Client: How does a minibinder grip a site where exposed hydrophobic side chains lie among charged groups and bare backbone? My target is a DUF2442 domain-containing protein from the Terrabacteria group.

Target: MRKMDSRFFPEVLQVVPGDNYTVYAYFNDGTVRRYDASELVMRSGILAQLRDRKVFVDRLTVMNGTVAWDIAGNRDETKCIDIDPFTVYASPVVKDPLEEAV

Starting binder: GINPNVVIEIKGKKMSPEDLEEIVKLVEKYEKTGKLSEKDIEKLVKIQTKYFGPQFKSRYERYKDDPFGIETVINVAKYLFEKYEKKANQ

Modelled complex:
């Protein structure tokens, strides 16, 4: 069965942390987006935990089909910090940073 | 009113005309006034949860101490609105 273009919805398949609260998100359409979380980590509540660089890097993962941080460490999708994939998808397309590092 | 010939489909589920009209109405209100009430936001969360899954409600509830939660709900609604407009203008 052929895929219909009108049914595309962005889904994050892989994440890689970058410098300065950057997240590289690898989407199901083959693009890599550079999501800038620098403003996000300055917000209040549960989001403030992301200012800790070790938390930002070590808890970063894919959950709920998007950029997420597994704060509780148990992959509880209701307790993670996750960013709606549409917000992440609006980020600029970039070259794959893993290829640039080679 | 909305263009009755436009169908938005999410993960194989067709959005009802009533839900689509509500999204369009609320996004237009937001674009005109810059504001949505708490009840307006809850309507959008209900629709988004219905089509995208329970994680949309839990995400909204998780961020309630920061404007980020509301901003997220509006951004998703604007994405759906833009998809509607693109099809409606074909």
């Amino acid at each position: 069965m052929r895929k219909m273009d009108s049914r595309f919805f962005p889904e994050v398949l892989q994440v890689v942390p970058g410098d300065n609260y950057t997240v590289y998100a690898y989407f199901n359409d083959g693009t890599v987006r550079r999501y800038d979380a620098s403003e996000l980590v300055m917000r209040s509540g549960i989001l403030a935990q992301l200012r800790d660089r070790k938390v930002f890097v070590d808890r970063l993962t894919v959950m709920n089909g998007t950029v997420a941080w597994d704060i509780a460490g148990n992959r509880d999708e209701t307790k993670c910090i996750d960013i709606d994939p549409f917000t992440v998808y609006a980020s600029p397309v970039v070259k794959d940073p893993l290829e640039e590092a080679v | 009113g909305i263009n009755p010939n436009v169908v938005i489909e999410i993960k194989g589920k067709k959005m009802s005309p009533e839900d689509l009209e509500e999204i369009v109405k609320l996004v237009e209100k937001y674009e005109k006034t810059g504001k949505l009430s708490e009840k307006d936001i809850e309507k959008l969360v209900k629709i988004q949860t219905k089509y995208f899954g329970p994680q949309f409600k839990s995400r909204y509830e998780r961020y309630k101490d920061d404007p980020f939660g509301i901003e997220t709900v509006i951004n998703v609604a604007k994405y759906l609105f833009e998809k509607y407009e693109k099809k409606a203008n074909q």

Consultant: It has to cover the greasy surface without stranding polar groups. The structures and binding effects here are computed, not measured. Initially, binder helices 3 and 4 make most of the contacts, covering target Phe9, Ile46, Leu47 and Phe86 and pairing charges with target Arg43 and Asp82. Each round is compared with the parent sequence, the best binder so far.

Client: What does p.Ser58Arg do in helix 3?

Consultant: It is expected to enhance affinity and is kept. Serine has no stable partner, whereas the longer arginine reaches target Thr78. That apparently outweighs binder Arg62 losing its packing against target Cys80.

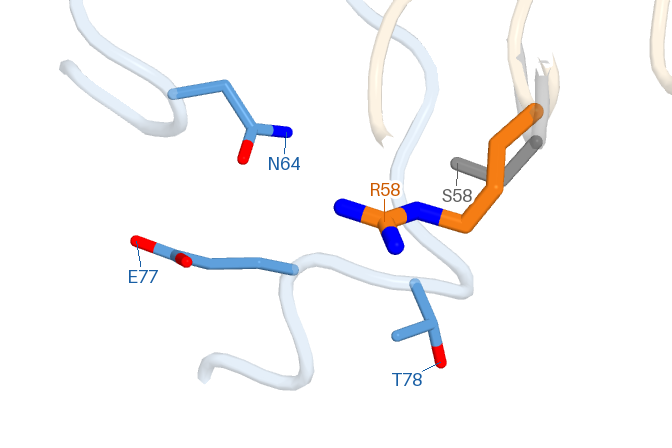
Binder p.Ser58Arg, old side chain gray and new orange, with target Asn64, Glu77 and Thr78 in blue. Dashes in these pictures mark polar contacts in a single prediction; the description keeps to bonds found in a majority of the models.

Client: And p.Tyr63Glu, in the same helix?

Consultant: Binding is predicted to weaken sharply. Tyrosine covers target Ile46 and Leu47 and hydrogen-bonds to the Asp82 backbone. The variant has no reliable bound structure, but a carboxylate probably suits that hydrophobic patch poorly.

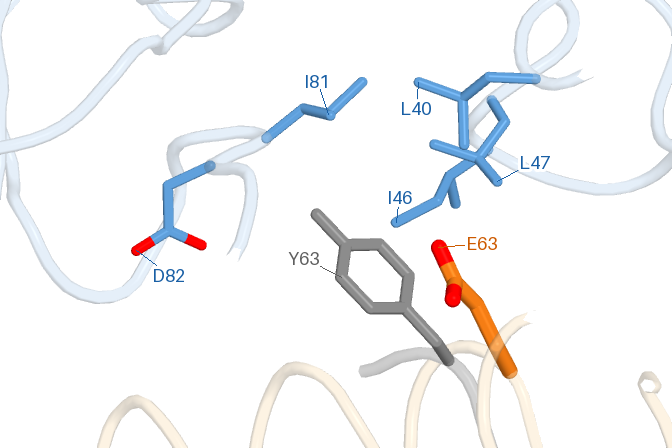
Binder p.Tyr63Glu beside target Ile46, Leu47 and Asp82.

Client: What about p.Asp66Gln in the following loop?

Consultant: It is expected to reduce affinity greatly. Aspartate forms a salt bridge with target Arg43, which neutral glutamine cannot. That may be why the variant cannot be placed convincingly.

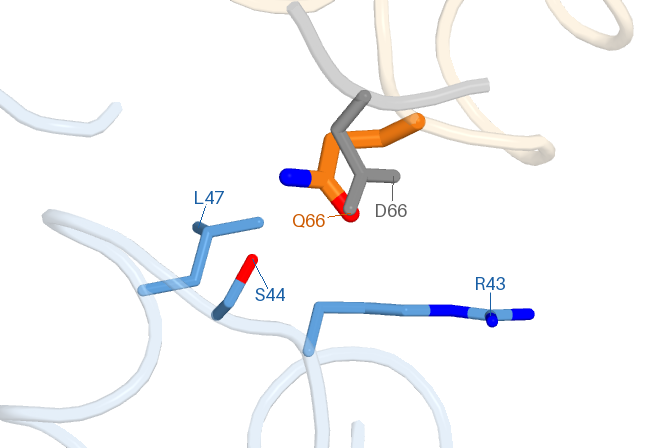
Binder p.Asp66Gln beside target Arg43, Ser44 and Leu47.

Client: How does p.Phe68Met fare in helix 4?

Consultant: Much weaker binding is predicted. The ring rests against target Leu40, Leu47 and Ile83. Methionine's contacts are uncertain, but a flexible chain may fill this patch less well.

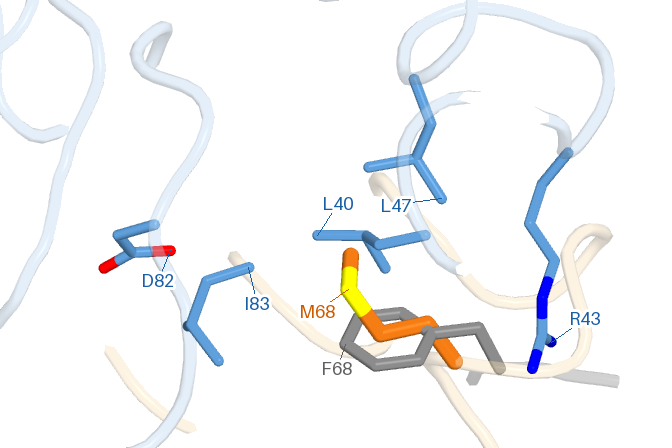
Binder p.Phe68Met, overlaid on the earlier design's pose, with target Leu40, Leu47 and Ile83.

Client: And p.Phe56Leu in helix 3?

Consultant: This is predicted to weaken binding. Phenylalanine touches target Phe86, which leucine seems too short to reach. Contacts elsewhere with target Ser6, Arg7 and Asp84 also disappear.

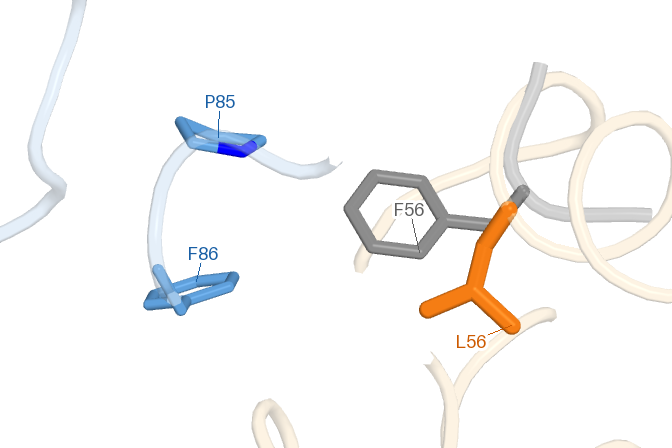
Binder p.Phe56Leu near target Pro85 and Phe86.

Client: What follows from p.Val76Lys in helix 4?

Consultant: A large reduction in affinity is expected. Valine fits against target Asp84 and Phe86. Lysine could in principle pair with the aspartate, yet no dependable complex emerges, suggesting little room for a long, charged chain.

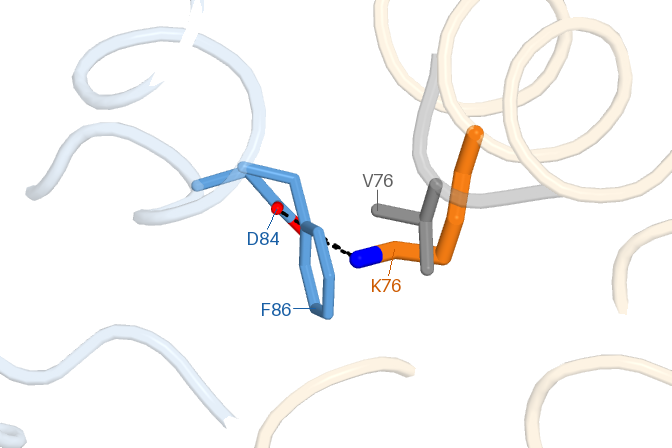
Binder p.Val76Lys beside target Asp84 and Phe86.

Client: What about p.Tyr79Phe + p.Lys86Tyr, further along?

Consultant: Together they are predicted to strengthen binding, and both enter the parent sequence. Without its hydroxyl, ring 79 keeps target Phe9, Pro10 and Phe86 and adds Lys3, Phe8 and Tyr89. Binder Tyr86 lies against target Met4, which lysine only grazes. Binder Lys83 gains a hydrogen bond to the target Lys3 backbone, while binder Glu9 stops packing against target Arg7. Better hydrophobic coverage is plausible, but neither mutation can be credited alone.

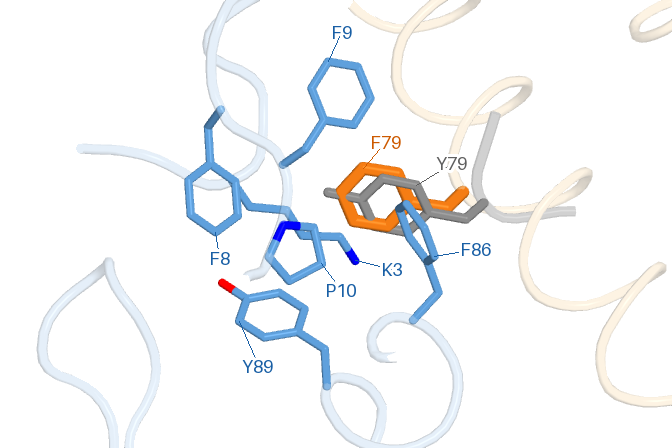
Binder p.Tyr79Phe among target Lys3, Phe8, Phe9, Pro10, Phe86 and Tyr89.

Client: And p.Arg58Val?

Consultant: Affinity is expected to fall, so arginine stays. Valine only brushes target Thr78, and binder Val76 loses target Asp84. As with serine, reach seems to be lacking.

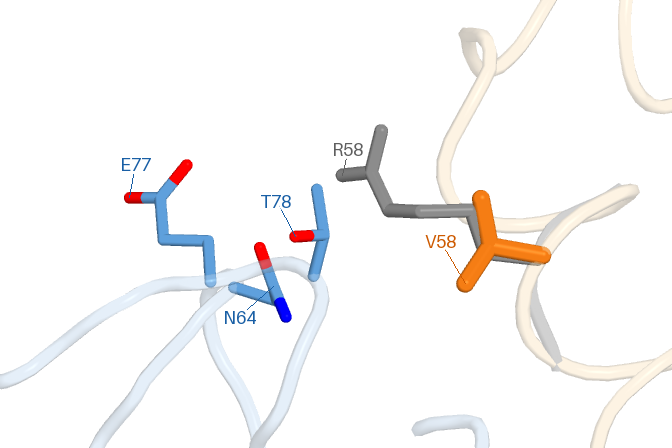
Binder p.Arg58Val near target Asn64, Glu77 and Thr78.

Client: How about p.Phe52Tyr + p.Tyr86Phe, in helices 2 and 4?

Consultant: The pair is predicted to weaken binding. Residue 52 still meets target Phe9 and Phe86, and binder residue 86 still meets target Met4. However, target Phe9 trades binder Phe79 for Lys11 and Leu80, and the hydrogen bond to target Lys3 goes. That rearrangement may be the cost, and either mutation could cause it.

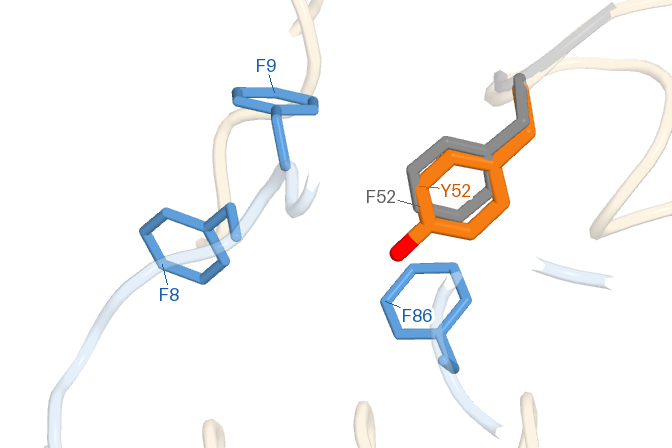
Binder p.Phe52Tyr beside target Phe8, Phe9 and Phe86.

Client: What does p.Arg62Asp + p.Thr72Ser do, in helices 3 and 4?

Consultant: It is expected to enhance affinity, and both are kept. Residue 62 retains target Ile46 but gives up a salt bridge to Asp82 and backbone hydrogen bonds to Thr78 and Cys80. Binder Arg58 steps in, pairing with target Asp82 and bonding to the Glu77 and Cys80 backbone. Binder Ser72 hydrogen-bonds to target Asp84, which threonine merely touches. The handover between arginines, the new bond or both may explain the gain.

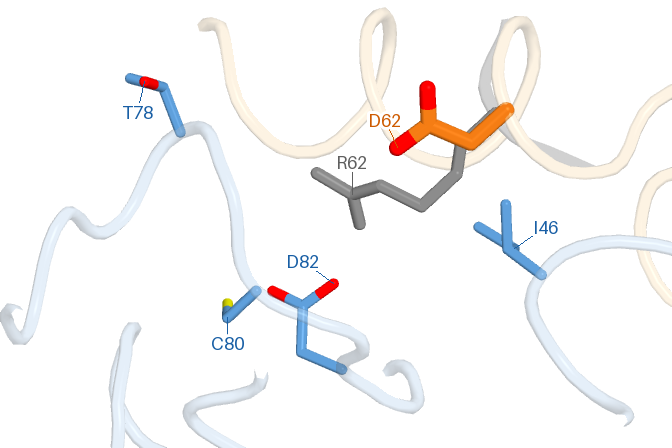
Binder p.Arg62Asp with target Ile46, Thr78, Cys80 and Asp82.

Client: And p.Lys87Leu, late in helix 4?

Consultant: Stronger binding is predicted, so leucine joins the parent sequence. Both side chains touch target Ser6, and distant binder Phe68 picks up target Leu47 again. The local contacts offer no clear explanation.

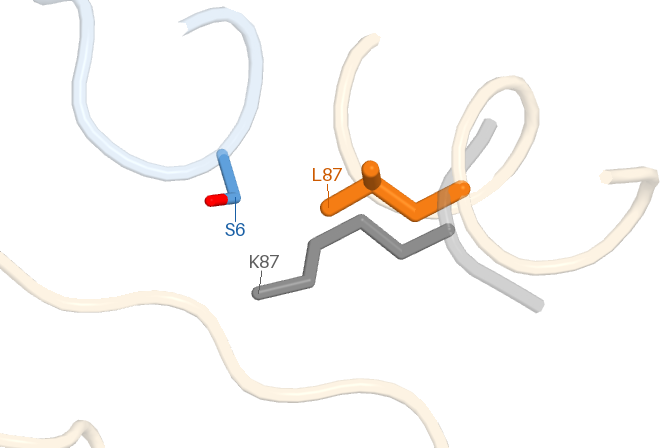
Binder p.Lys87Leu beside target Ser6.

Client: What about p.Lys83Leu, one turn earlier?

Consultant: That is expected to reduce affinity. Lysine lies along target Ser6 and Phe9 and hydrogen-bonds to the Asp5 and Phe8 backbone. Leucine only touches Phe8, and the missing bonds probably matter. Some packing with target Ile46 and Leu47 also lapses.

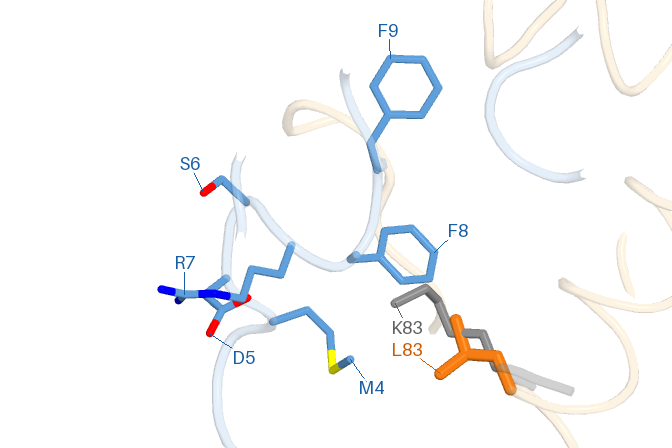
Binder p.Lys83Leu beside target residues Met4 through Phe9.

Client: And p.Phe56Val?

Consultant: Binding is predicted to weaken. Like leucine, valine loses target Phe86, which suggests that this contact needs a ring's reach.

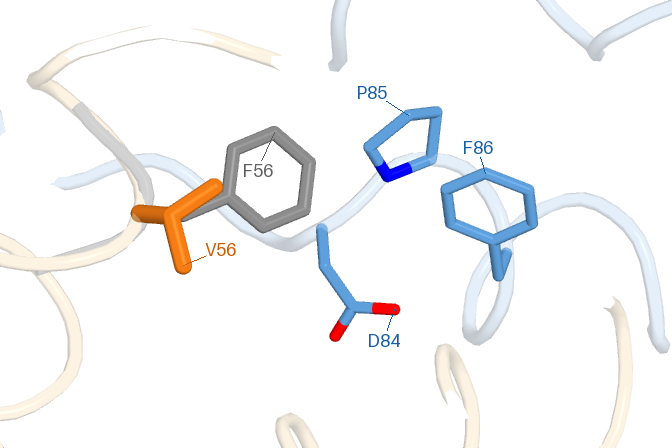
Binder p.Phe56Val near target Asp84, Pro85 and Phe86.

Client: How does p.Ile8Trp + p.Tyr63His fare?

Consultant: Reduced affinity is expected. In a binder loop, Ile8 grazes target Ser6 and Phe9, whereas tryptophan finds no lasting partner. Histidine keeps target Ile46 and Leu47 but loses tyrosine's bond to the Asp82 backbone. That loss is a plausible cause, though this round cannot separate the mutations.

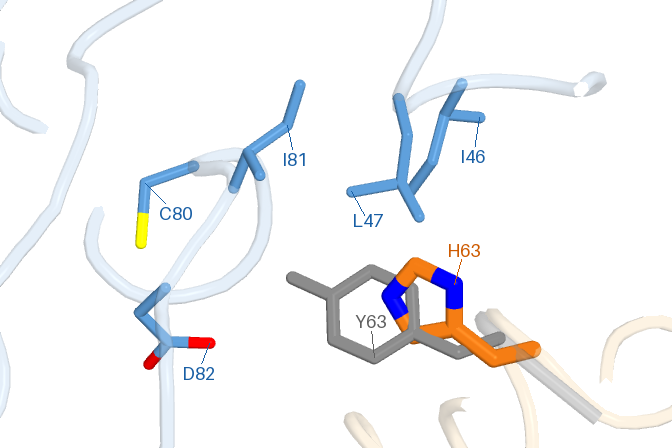
Binder p.Tyr63His beside target Ile46, Leu47 and Asp82.

Client: What about p.Tyr63Ile?

Consultant: It is predicted to weaken binding severely, leaving no trustworthy bound arrangement. Hydrophobicity alone apparently cannot replace a ring that covers target Ile46 and Leu47 while delivering a hydroxyl to the backbone.

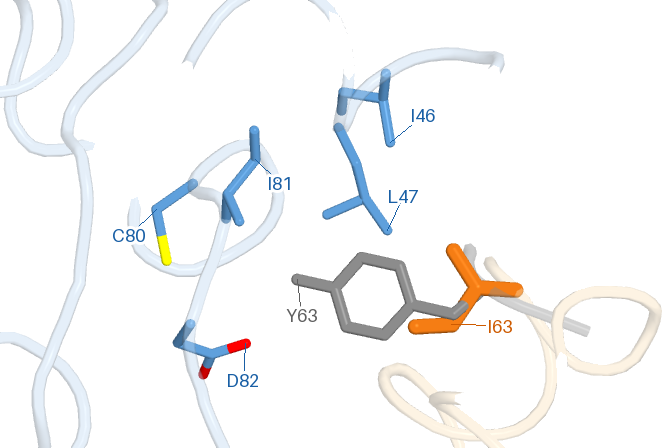
Binder p.Tyr63Ile with target Ile46, Leu47 and Asp82.

Client: And p.Ile70Val in helix 4?

Consultant: This is expected to enhance affinity and is kept. Neither side chain steadily touches the target, so the contacts do not explain it.

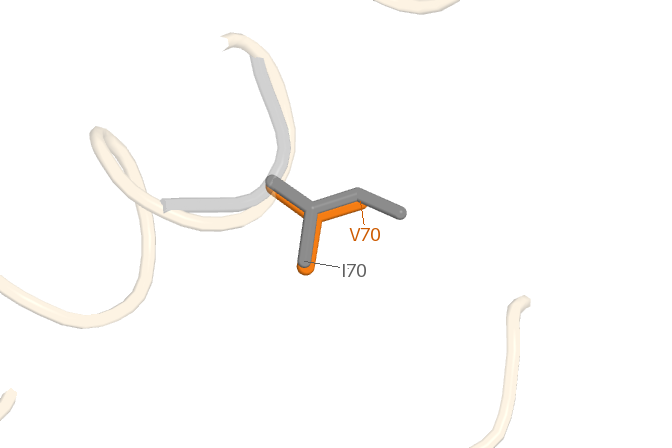
Binder p.Ile70Val, with no target residue close enough to draw.

Client: Which design comes out best overall?

Consultant: The one carrying p.Ser58Arg + p.Arg62Asp + p.Ile70Val + p.Thr72Ser + p.Tyr79Phe + p.Lys86Tyr + p.Lys87Leu. It is predicted to bind far better than the start, with a confidently modelled interface.

Its sequence: GINPNVVIEIKGKKMSPEDLEEIVKLVEKYEKTGKLSEKDIEKLVKIQTKYFGPQFKRRYEDYKDDPFGVESVINVAKFLFEKYEYLANQ

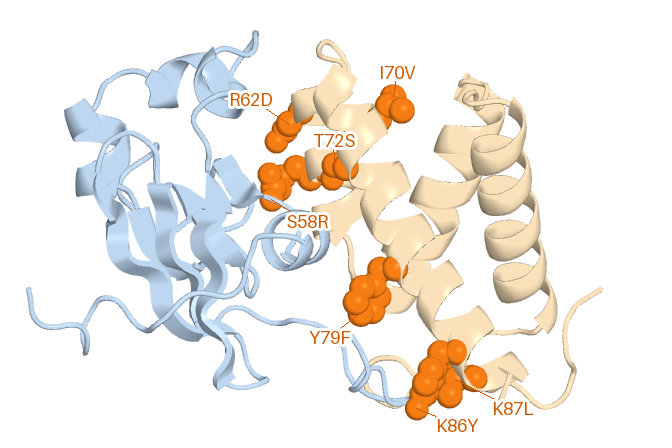
The final complex, target pale blue and binder pale orange, with side chains that differ from the start as orange spheres.

Client: So what does this target want from a binder?

Consultant: The predictions favor aromatic rings on its hydrophobic patches: binder Tyr63 over target Ile46 and Leu47, with its hydroxyl on the Asp82 backbone, binder Phe68 against target Leu40 and Ile83, and binder Phe56 and compact Val76 against target Phe86.

Around these, they favor matched polar partners: binder Asp66 for target Arg43, binder Arg58 for target Asp82 and nearby backbone, and binder Lys83 for the target's N-terminal backbone. In the binder, Phe79 with Tyr86 and Asp62 with Ser72 are supported only as pairs, while Leu87 and Val70 are favored without a clear reason.

They argue against removing the binder's rings at 56, 63 or 68, putting glutamate at 63 or lysine at 76, neutralizing Asp66, or trading Arg58 or Lys83 for shorter hydrophobic side chains.